# An antibody against a Lactobacillus carboxymuconolactone decarboxylase family protein

An aspartate projecting from a helix marked this site, with hydrophobic side chains beside it and an arginine nearby. The target was a carboxymuconolactone decarboxylase family protein from Lactobacillus, and the binder was an antibody Fv. All structures and binding effects described here were computed, not measured.

Target sequence: MSIKDEAQAAHANLLAKTDPEALERINHFAFDELQNDVDLPDRTKMLSTLAYLLGCQGLDEYKIMLPVALDNSVSPVGAKEVLYQAPDYLGLSRVLPFFKATNDILTARGIKLPLAG

Starting antibody: VH: EVQLQESGPSLVKPSQTLSLTCSVTGDSVTSGYWSWIRKFPGNKLEYMGYIYDDGQTNYHPSLKSRISITRDTSKNQYYLQLNSVTTEDTATYYCARQSAQYWGQGTSVTVSS VL: DIVLTQSPATLSVTPGDSVSLSCRASQSILIMLHWYQQKSHESPRLLIKYRSWLLSGIPSRFSGSGSGTDFTLSINSVETEDFGMYFCQQSYEMPYTFGGGTKLEIK

Predicted complex (target, then binder):
Amino acid sequence: MSIKDEAQAAHANLLAKTDPEALERINHFAFDELQNDVDLPDRTKMLSTLAYLLGCQGLDEYKIMLPVALDNSVSPVGAKEVLYQAPDYLGLSRVLPFFKATNDILTARGIKLPLAG
Amino acid sequence: EVQLQESGPSLVKPSQTLSLTCSVTGDSVTSGYWSWIRKFPGNKLEYMGYIYDDGQTNYHPSLKSRISITRDTSKNQYYLQLNSVTTEDTATYYCARQSAQYWGQGTSVTVSS
Amino acid sequence: DIVLTQSPATLSVTPGDSVSLSCRASQSILIMLHWYQQKSHESPRLLIKYRSWLLSGIPSRFSGSGSGTDFTLSINSVETEDFGMYFCQQSYEMPYTFGGGTKLEIK
């Protein structure tokens, strides 16, 4: 198992053993209730979510939510635009780990880098 | 709301190109991503590939040398071309949107001499 | 490629029974697991995406759980319209793959 796979699984494995009911409720709230209650286009919801996670430095959740965004009307170029806008506001050092995570996820999903746009 | 309908030939000879059309209503083919999925005899499903709203494509590695997914935004259609078919390409072909949230009815394609 | 193994291959039940269908991935796929139903002569229908996100219009007796490598689709009090094939599918990495299916049939 790659270091990437272990890092991506660590969050779920920790709570699944110690707090399985809490994990279930967190996932239900995050995916079932909040996503259905917001009156915005799916693309806008997903781009906003990625931007929030970047801003709060939620790398582990970003790695979960980026595939969701790509499945819900966010193109690879659109996802990268969130990152391209960020260094002027957050500083390059805070953004670089998200570039790496994004590239790893895009590559795993078969998307060629560099992107055409 | 979103509806997809496959069309194309039901019989294709080996070594020829299979060409299918997916007609989309209720959404634009420039929004989201659009997939081709096939079901072989024996209930095996294979995700063939997709085209994103910006026109980028991603294909199953085993098909990459023979598959092409394209679109025509003026007709709100997207297409599958599968070159050099063999009898092993006999399947029901589906078009689908957003990780297969919406599926077409499916079109049965037989590859036979 | 990520292999999804569904068990059992066939599950025979009486309407009113509650059942669980298993899908196991050959490596972690986080929550990138989706469940489909396919009845005879119909297209597959997406029931649940991202492990537990129940699609609009799908009865609340359907639910999904699990994470990482082990996933479960649960049907509380099976109804006659629920019989058919069930497939899991991962969207973690290309090629996206489907499980072999579980046939839910009337006893």

Numbering is sequential along each chain. The prefixes H: and L: mark the antibody's heavy and light chains, and target residues have no prefix.

At the start, the aspartate, D71, made hydrogen bonds with H:Y33, H:S99 and L:Y50. CDR-L1 lay against I64 and P67 on the same helix, while CDR-L3 and CDR-H2 met A108 through G110, where another helix ran into a loop. Each variant was built on the best design so far and compared with it.

## The helix around D71

The first variant combined H:S99P in CDR-H3 with L:S91N in CDR-L3. The heavy-chain serine had hydrogen-bonded to D71, and the light-chain serine had used its backbone to bond to R109. The pair was predicted to bind better, and both were kept. H:P99 rested against D71, while L:N91 held the R109 bond and added one to D71. The longer amide probably helped by linking these two target residues.

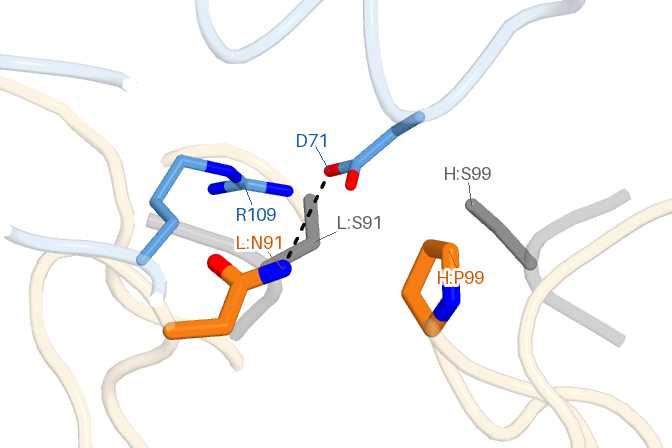
L:S91N and H:S99P beside D71 and R109, with old side chains in gray, new ones in orange and target residues in blue. These views use one predicted model apiece and draw its polar contacts as dashes; only those that persist from model to model count as bonds in the text.

L:I31L and L:M32V changed neighboring CDR-L1 residues, which had touched A10 and I64, and P67, respectively. Predicted binding was far worse, and the antibody could not be placed reliably. Both substitutions preserved hydrophobicity, so side-chain shape may have mattered here.

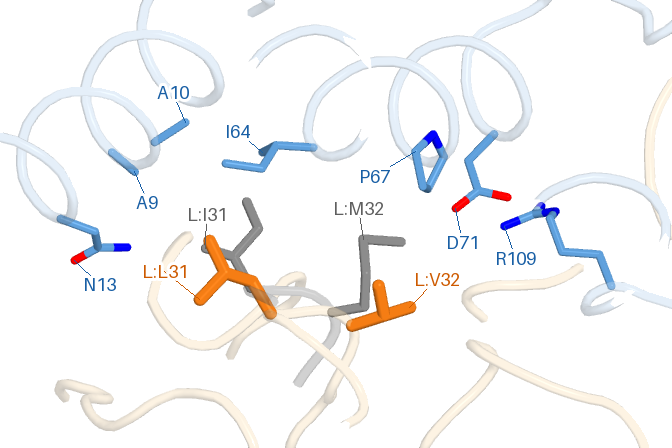
L:I31L and L:M32V with A10, I64 and P67.

Next came H:D54Y, at a residue grazing A116, and L:Y50I, at a CDR-L2 tyrosine that lay against E6, V68 and D71 and hydrogen-bonded to D71. The variant was predicted to destabilize the complex severely. H:Y54 reached A116 and G117, but L:I50 retained only V68. Losing the hydroxyl that served D71 was a plausible cause.

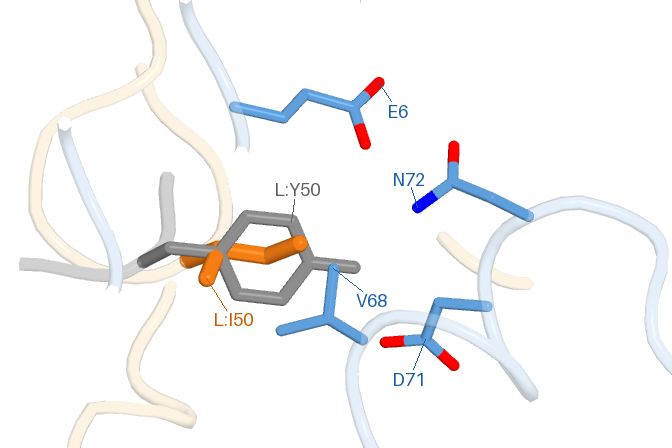
L:Y50I with E6, V68, D71 and N72.

H:D53T altered a marginal contact with S75, and L:N91D put an acid in place of the amide linking D71 and R109. This variant was predicted to bind worse. H:T53 had no steady partner. L:D91 formed a salt bridge with R109 but also sat close to D71, where repulsion may have outweighed the gain.

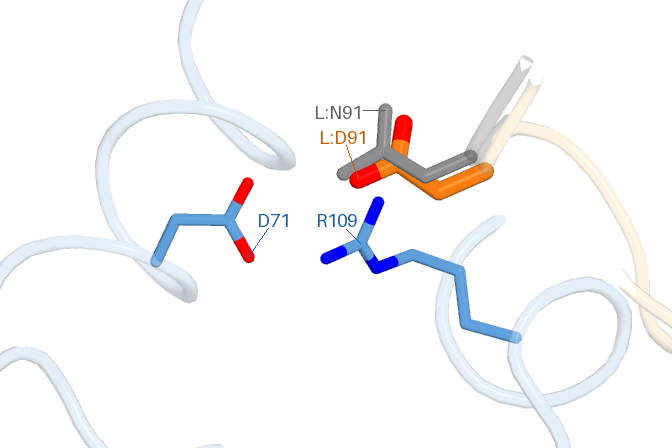
L:N91D with D71 and R109.

## The edges of the site and the loop after R109

H:N58A shortened a CDR-H2 residue that touched G110 and hydrogen-bonded to its backbone. It came with L:W53I, at a tryptophan spread over M1, D5, E6 and A9. Together they were predicted to stabilize the complex and were carried forward. H:A58 still touched G110, and L:I53 kept all but M1. Elsewhere, H:D54 gained contact with S75 and a bond to the V77 backbone. Smaller side chains may have let the antibody settle differently, though neither was tested alone.

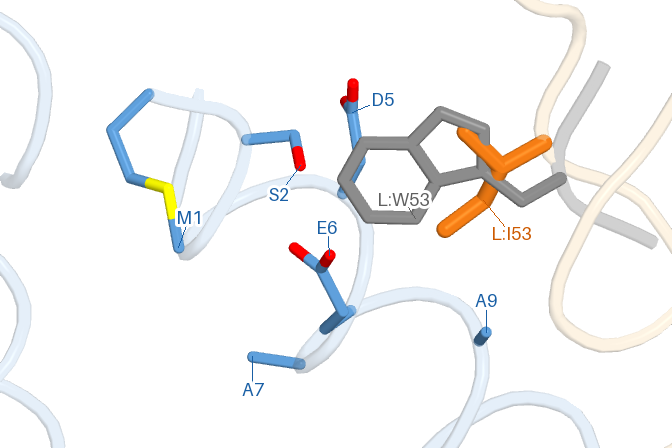
L:W53I with M1, D5, E6 and A9.

H:T57D replaced a threonine that brushed G110 and I111. Its partner, L:M94F, replaced a methionine lying on R109 and G110, with a backbone bond to A108. Predicted binding improved, making this the best design so far. In a shifted pose, H:D57 made a salt bridge and a backbone bond with K112, and H:Q56 moved from P76 to I111 and K112. L:F94 kept A108 and R109, while H:D54 lost its recent contacts. The new hold on the K112 loop may have contributed.

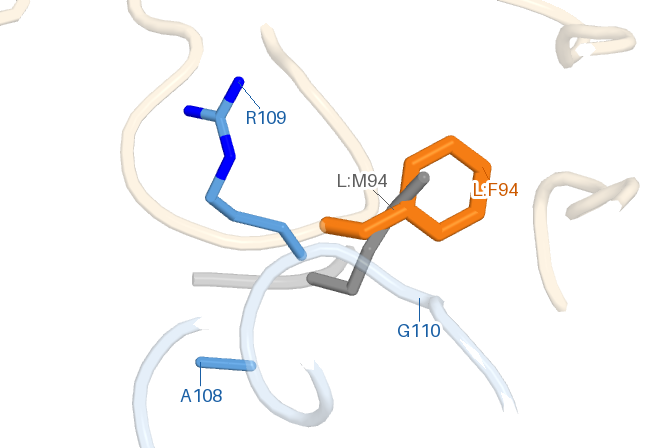
L:M94F with A108, R109 and G110.

H:P99R and L:L30R introduced arginines where proline had touched D71 and leucine had touched I64. A large destabilization was predicted. H:R99 bonded to N72 instead of pairing with D71, L:R30 found no steady contact, and the shifted antibody lost hydrogen bonds to K112. Long, charged side chains seemed poorly suited to one or both of these nonpolar contacts.

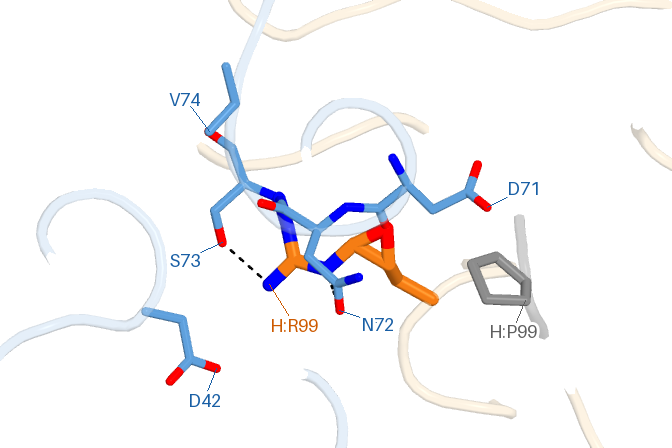
H:P99R with D71 and N72.

## Side chains near R109 and I64

L:F94M restored methionine at the residue holding A108 and R109, while L:Y96F removed the hydroxyl from a tyrosine now only skimming R109. Predicted binding was essentially unchanged, and neither was adopted. Both new side chains lay against R109, and L:M94 regained G110. The pose shifted, with H:Q56 losing I111 and K112 and H:Y33 bonding to D71, so gains and losses may have balanced.

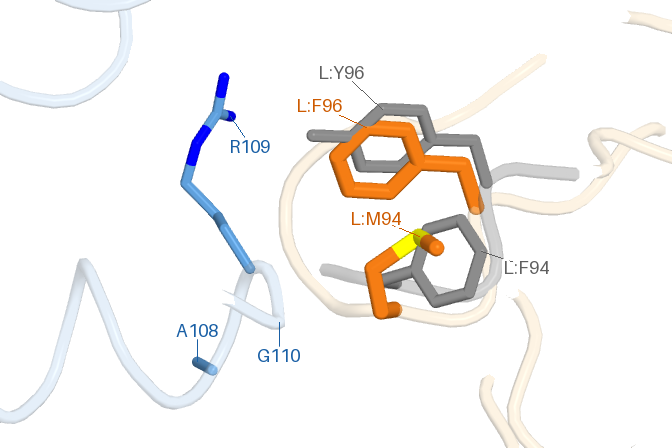
L:F94M and L:Y96F with A108, R109 and G110.

H:Y50M replaced a CDR-H2 tyrosine that touched I111 and hydrogen-bonded to the R109 backbone, and L:F94D replaced the ring lying on R109. The variant was predicted to bind far worse, with no dependable pose. Methionine could not supply the hydroxyl bond, and aspartate offered little nonpolar surface. Either loss could have been responsible.

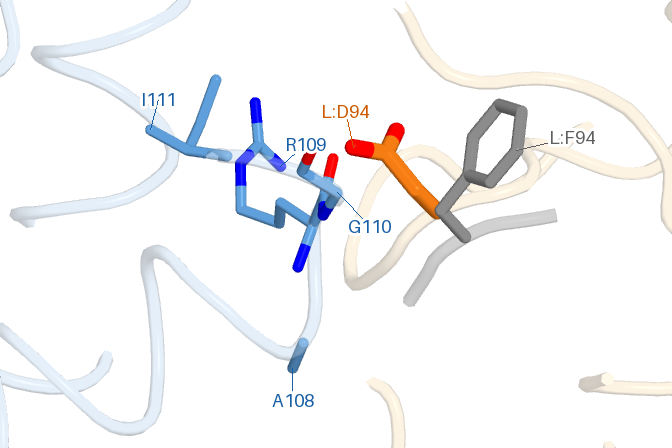
L:F94D, laid onto the earlier design's pose, with A108, R109, G110 and I111.

H:D53N neutralized the residue grazing S75, while L:I31F enlarged the one against I64. The prediction was a strongly destabilized complex. H:N53 remained peripheral, whereas L:F31 spread across A9, A10, I64 and V68. The pose moved and H:Q56 lost K112, suggesting that the ring made room for itself at the expense of other contacts.

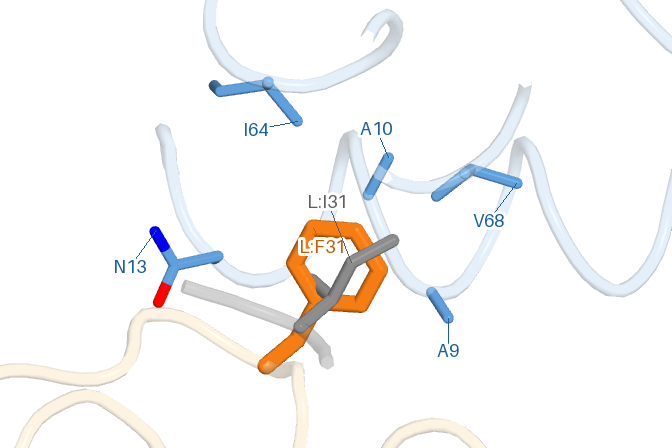
L:I31F with A9, A10, I64 and V68.

H:Y33R and L:Y96L removed tyrosines with only light contacts, the CDR-H1 residue to L70, D71, R109 and I111, and the CDR-L3 residue to R109. Binding was predicted to be much worse. H:R33 formed a salt bridge with D71 but lay near R109, L:L96 had no steady contact, and hydrogen bonds to K112 were lost. As with L:N91D, a charge attracted to one of D71 and R109 may have been repelled by the other.

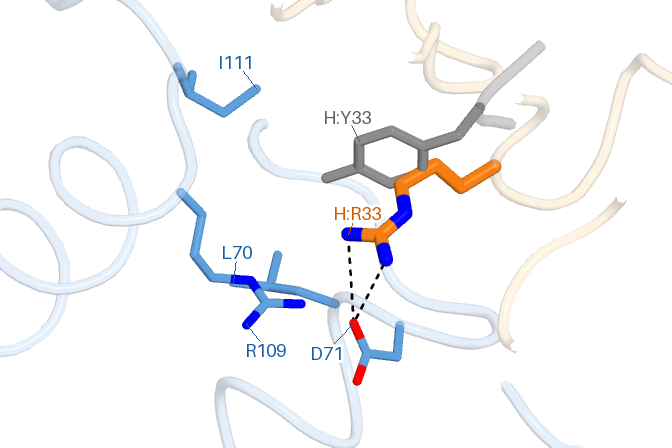
H:Y33R with L70, D71, R109 and I111.

## The partners of D71 and N72

H:D53Y enlarged the residue beside S75. L:Y50W changed the tyrosine that covered V68 and D71 and now hydrogen-bonded to both D71 and N72. The pair was predicted to destabilize the complex greatly. H:Y53 rested on S75, and L:W50 touched E6, P67 and V68 without either hydrogen bond. CDR-L1 slipped off I64. Like isoleucine, tryptophan apparently could not replace a well-placed hydroxyl.

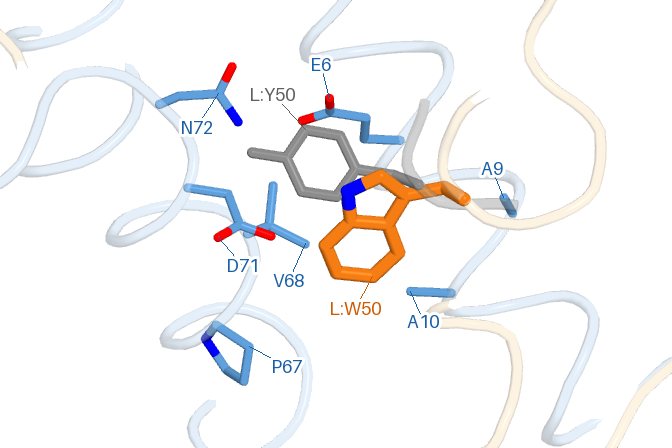
L:Y50W with E6, P67, V68, D71 and N72.

L:N91S and L:F94M returned CDR-L3 to its starting sequence, changing the link between D71 and R109 and the ring on R109. This variant was predicted to bind far worse. L:S91 kept its backbone bond but lost D71, L:M94 again reached G110, and H:Q56 left I111 and K112 as the pose shifted. Because L:F94M had been tolerated alongside L:Y96F, the missing asparagine was the likelier cause.

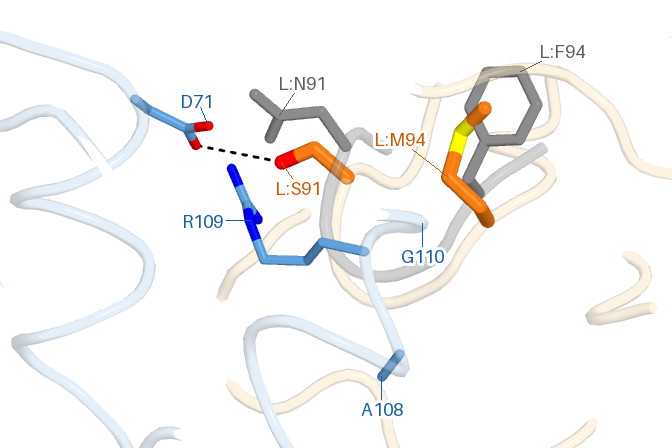
L:N91S and L:F94M with D71, A108, R109 and G110.

## From V74 and P76 across to R109 and K112

H:Y52I replaced a tyrosine that touched P76 and I111 and bonded to the backbones of L70 and V74. H:D57Y removed the acid paired with K112. Predicted binding stayed about level, and the best design so far stood. Despite a shift, H:I52 kept P76 and I111, and H:Y57 kept the backbone bond to K112. Neither the hydroxyl bonds nor the salt bridge appeared indispensable in this combination.

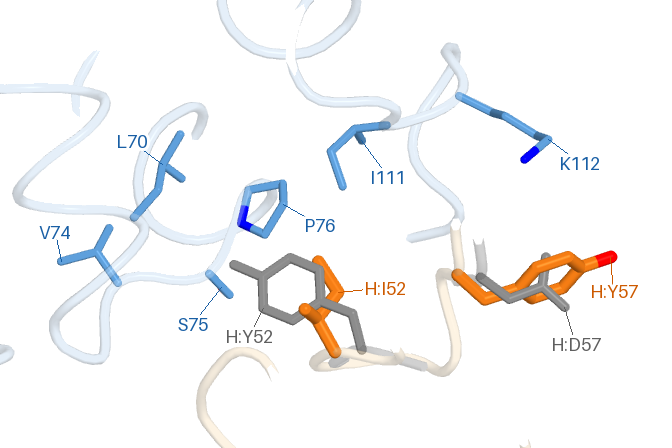
H:Y52I and H:D57Y with L70, V74, P76, I111 and K112.

H:Y52F took only the hydroxyl from that tyrosine, and L:F94L put leucine in place of the ring on R109. These were predicted to destabilize the complex. L:L94 kept A108 and R109 and added G110. H:F52 touched S75 and P76 but not I111, and H:D57 lost its backbone bond to K112. Since H:I52 had also lacked a hydroxyl, the shift away from this loop seemed the better explanation.

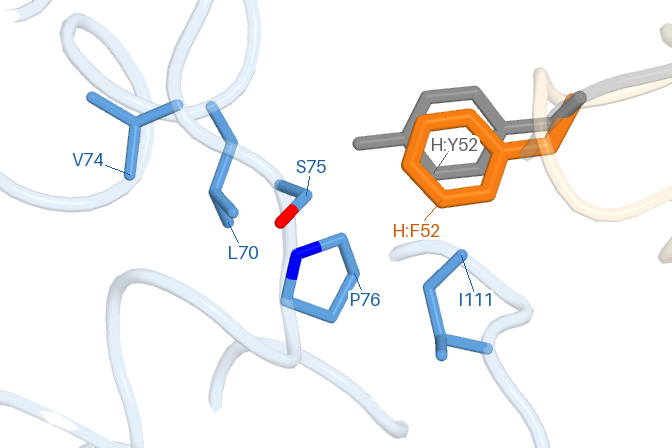
H:Y52F with L70, V74, S75, P76 and I111.

L:S28Y changed a CDR-L1 serine with no steady target contact, and L:N91R changed the asparagine between D71 and R109. The variant was predicted to bind much worse, and its placement was uncertain. Arginine might have crowded that space or repelled R109, though there was no reliable structure to support either idea.

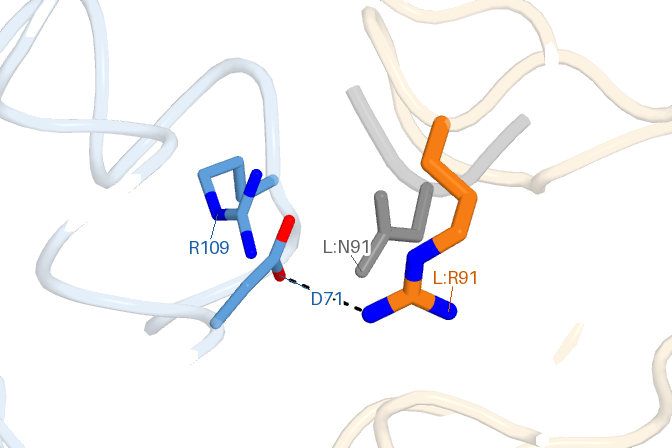
L:N91R with D71 and R109.

H:D53M and L:Y92Q changed residues that only brushed S75 and R109, respectively. No clear change in binding was predicted, and neither was kept. In a shifted pose, H:M53 lay along S73, V74 and S75, while L:Q92 grazed P67 and R109. The added peripheral contact brought no evident benefit.

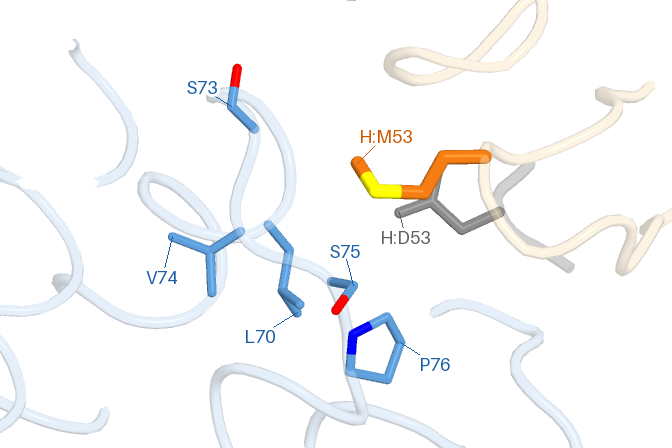
H:D53M with S73, V74 and S75.

## The interface as a whole

The best design overall carried H:T57D, H:N58A, H:S99P, L:W53I, L:S91N and L:M94F. It was predicted to bind far better than the starting antibody, with a confidently modelled interface.

Final antibody: VH: EVQLQESGPSLVKPSQTLSLTCSVTGDSVTSGYWSWIRKFPGNKLEYMGYIYDDGQDAYHPSLKSRISITRDTSKNQYYLQLNSVTTEDTATYYCARQPAQYWGQGTSVTVSS VL: DIVLTQSPATLSVTPGDSVSLSCRASQSILIMLHWYQQKSHESPRLLIKYRSILLSGIPSRFSGSGSGTDFTLSINSVETEDFGMYFCQQNYEFPYTFGGGTKLEIK

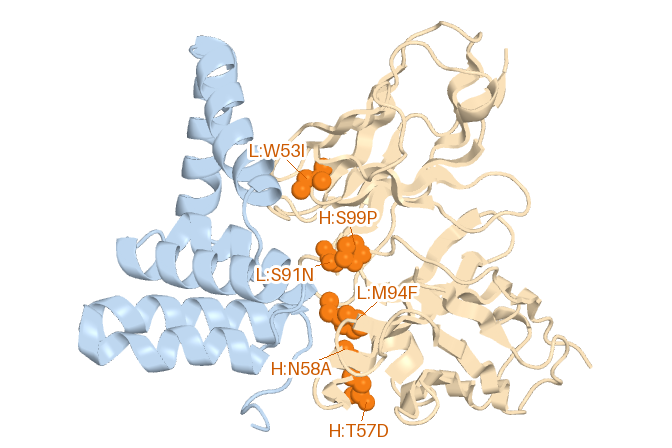
The whole final complex, with the target in pale blue, the antibody in pale orange and side chains that differ from the start as orange spheres.

The predictions favored neutral hydrogen-bonding partners for D71: tyrosine at L:50, which also reached N72, and asparagine at L:91, which also held R109 through its backbone. Proline at H:99 rested alongside. I64 and P67 were served by the aliphatic L:L30 and L:I31 and by L:M32.

From A108 to K112, the favored design relied heavily on the target's backbone, bonding to it through L:94, H:Y50, H:Q56 and H:D57. Phenylalanine or methionine at L:94 and an aromatic ring at L:96 suited R109. At H:52, tyrosine or isoleucine could span P76 and I111, and the K112 salt bridge appeared optional.

The predictions argued against placing either charge between D71 and R109, replacing L:Y50, or reshaping the CDR-L1 residues on I64 and P67. Because the substitutions came in pairs, these preferences for individual positions remained inferences.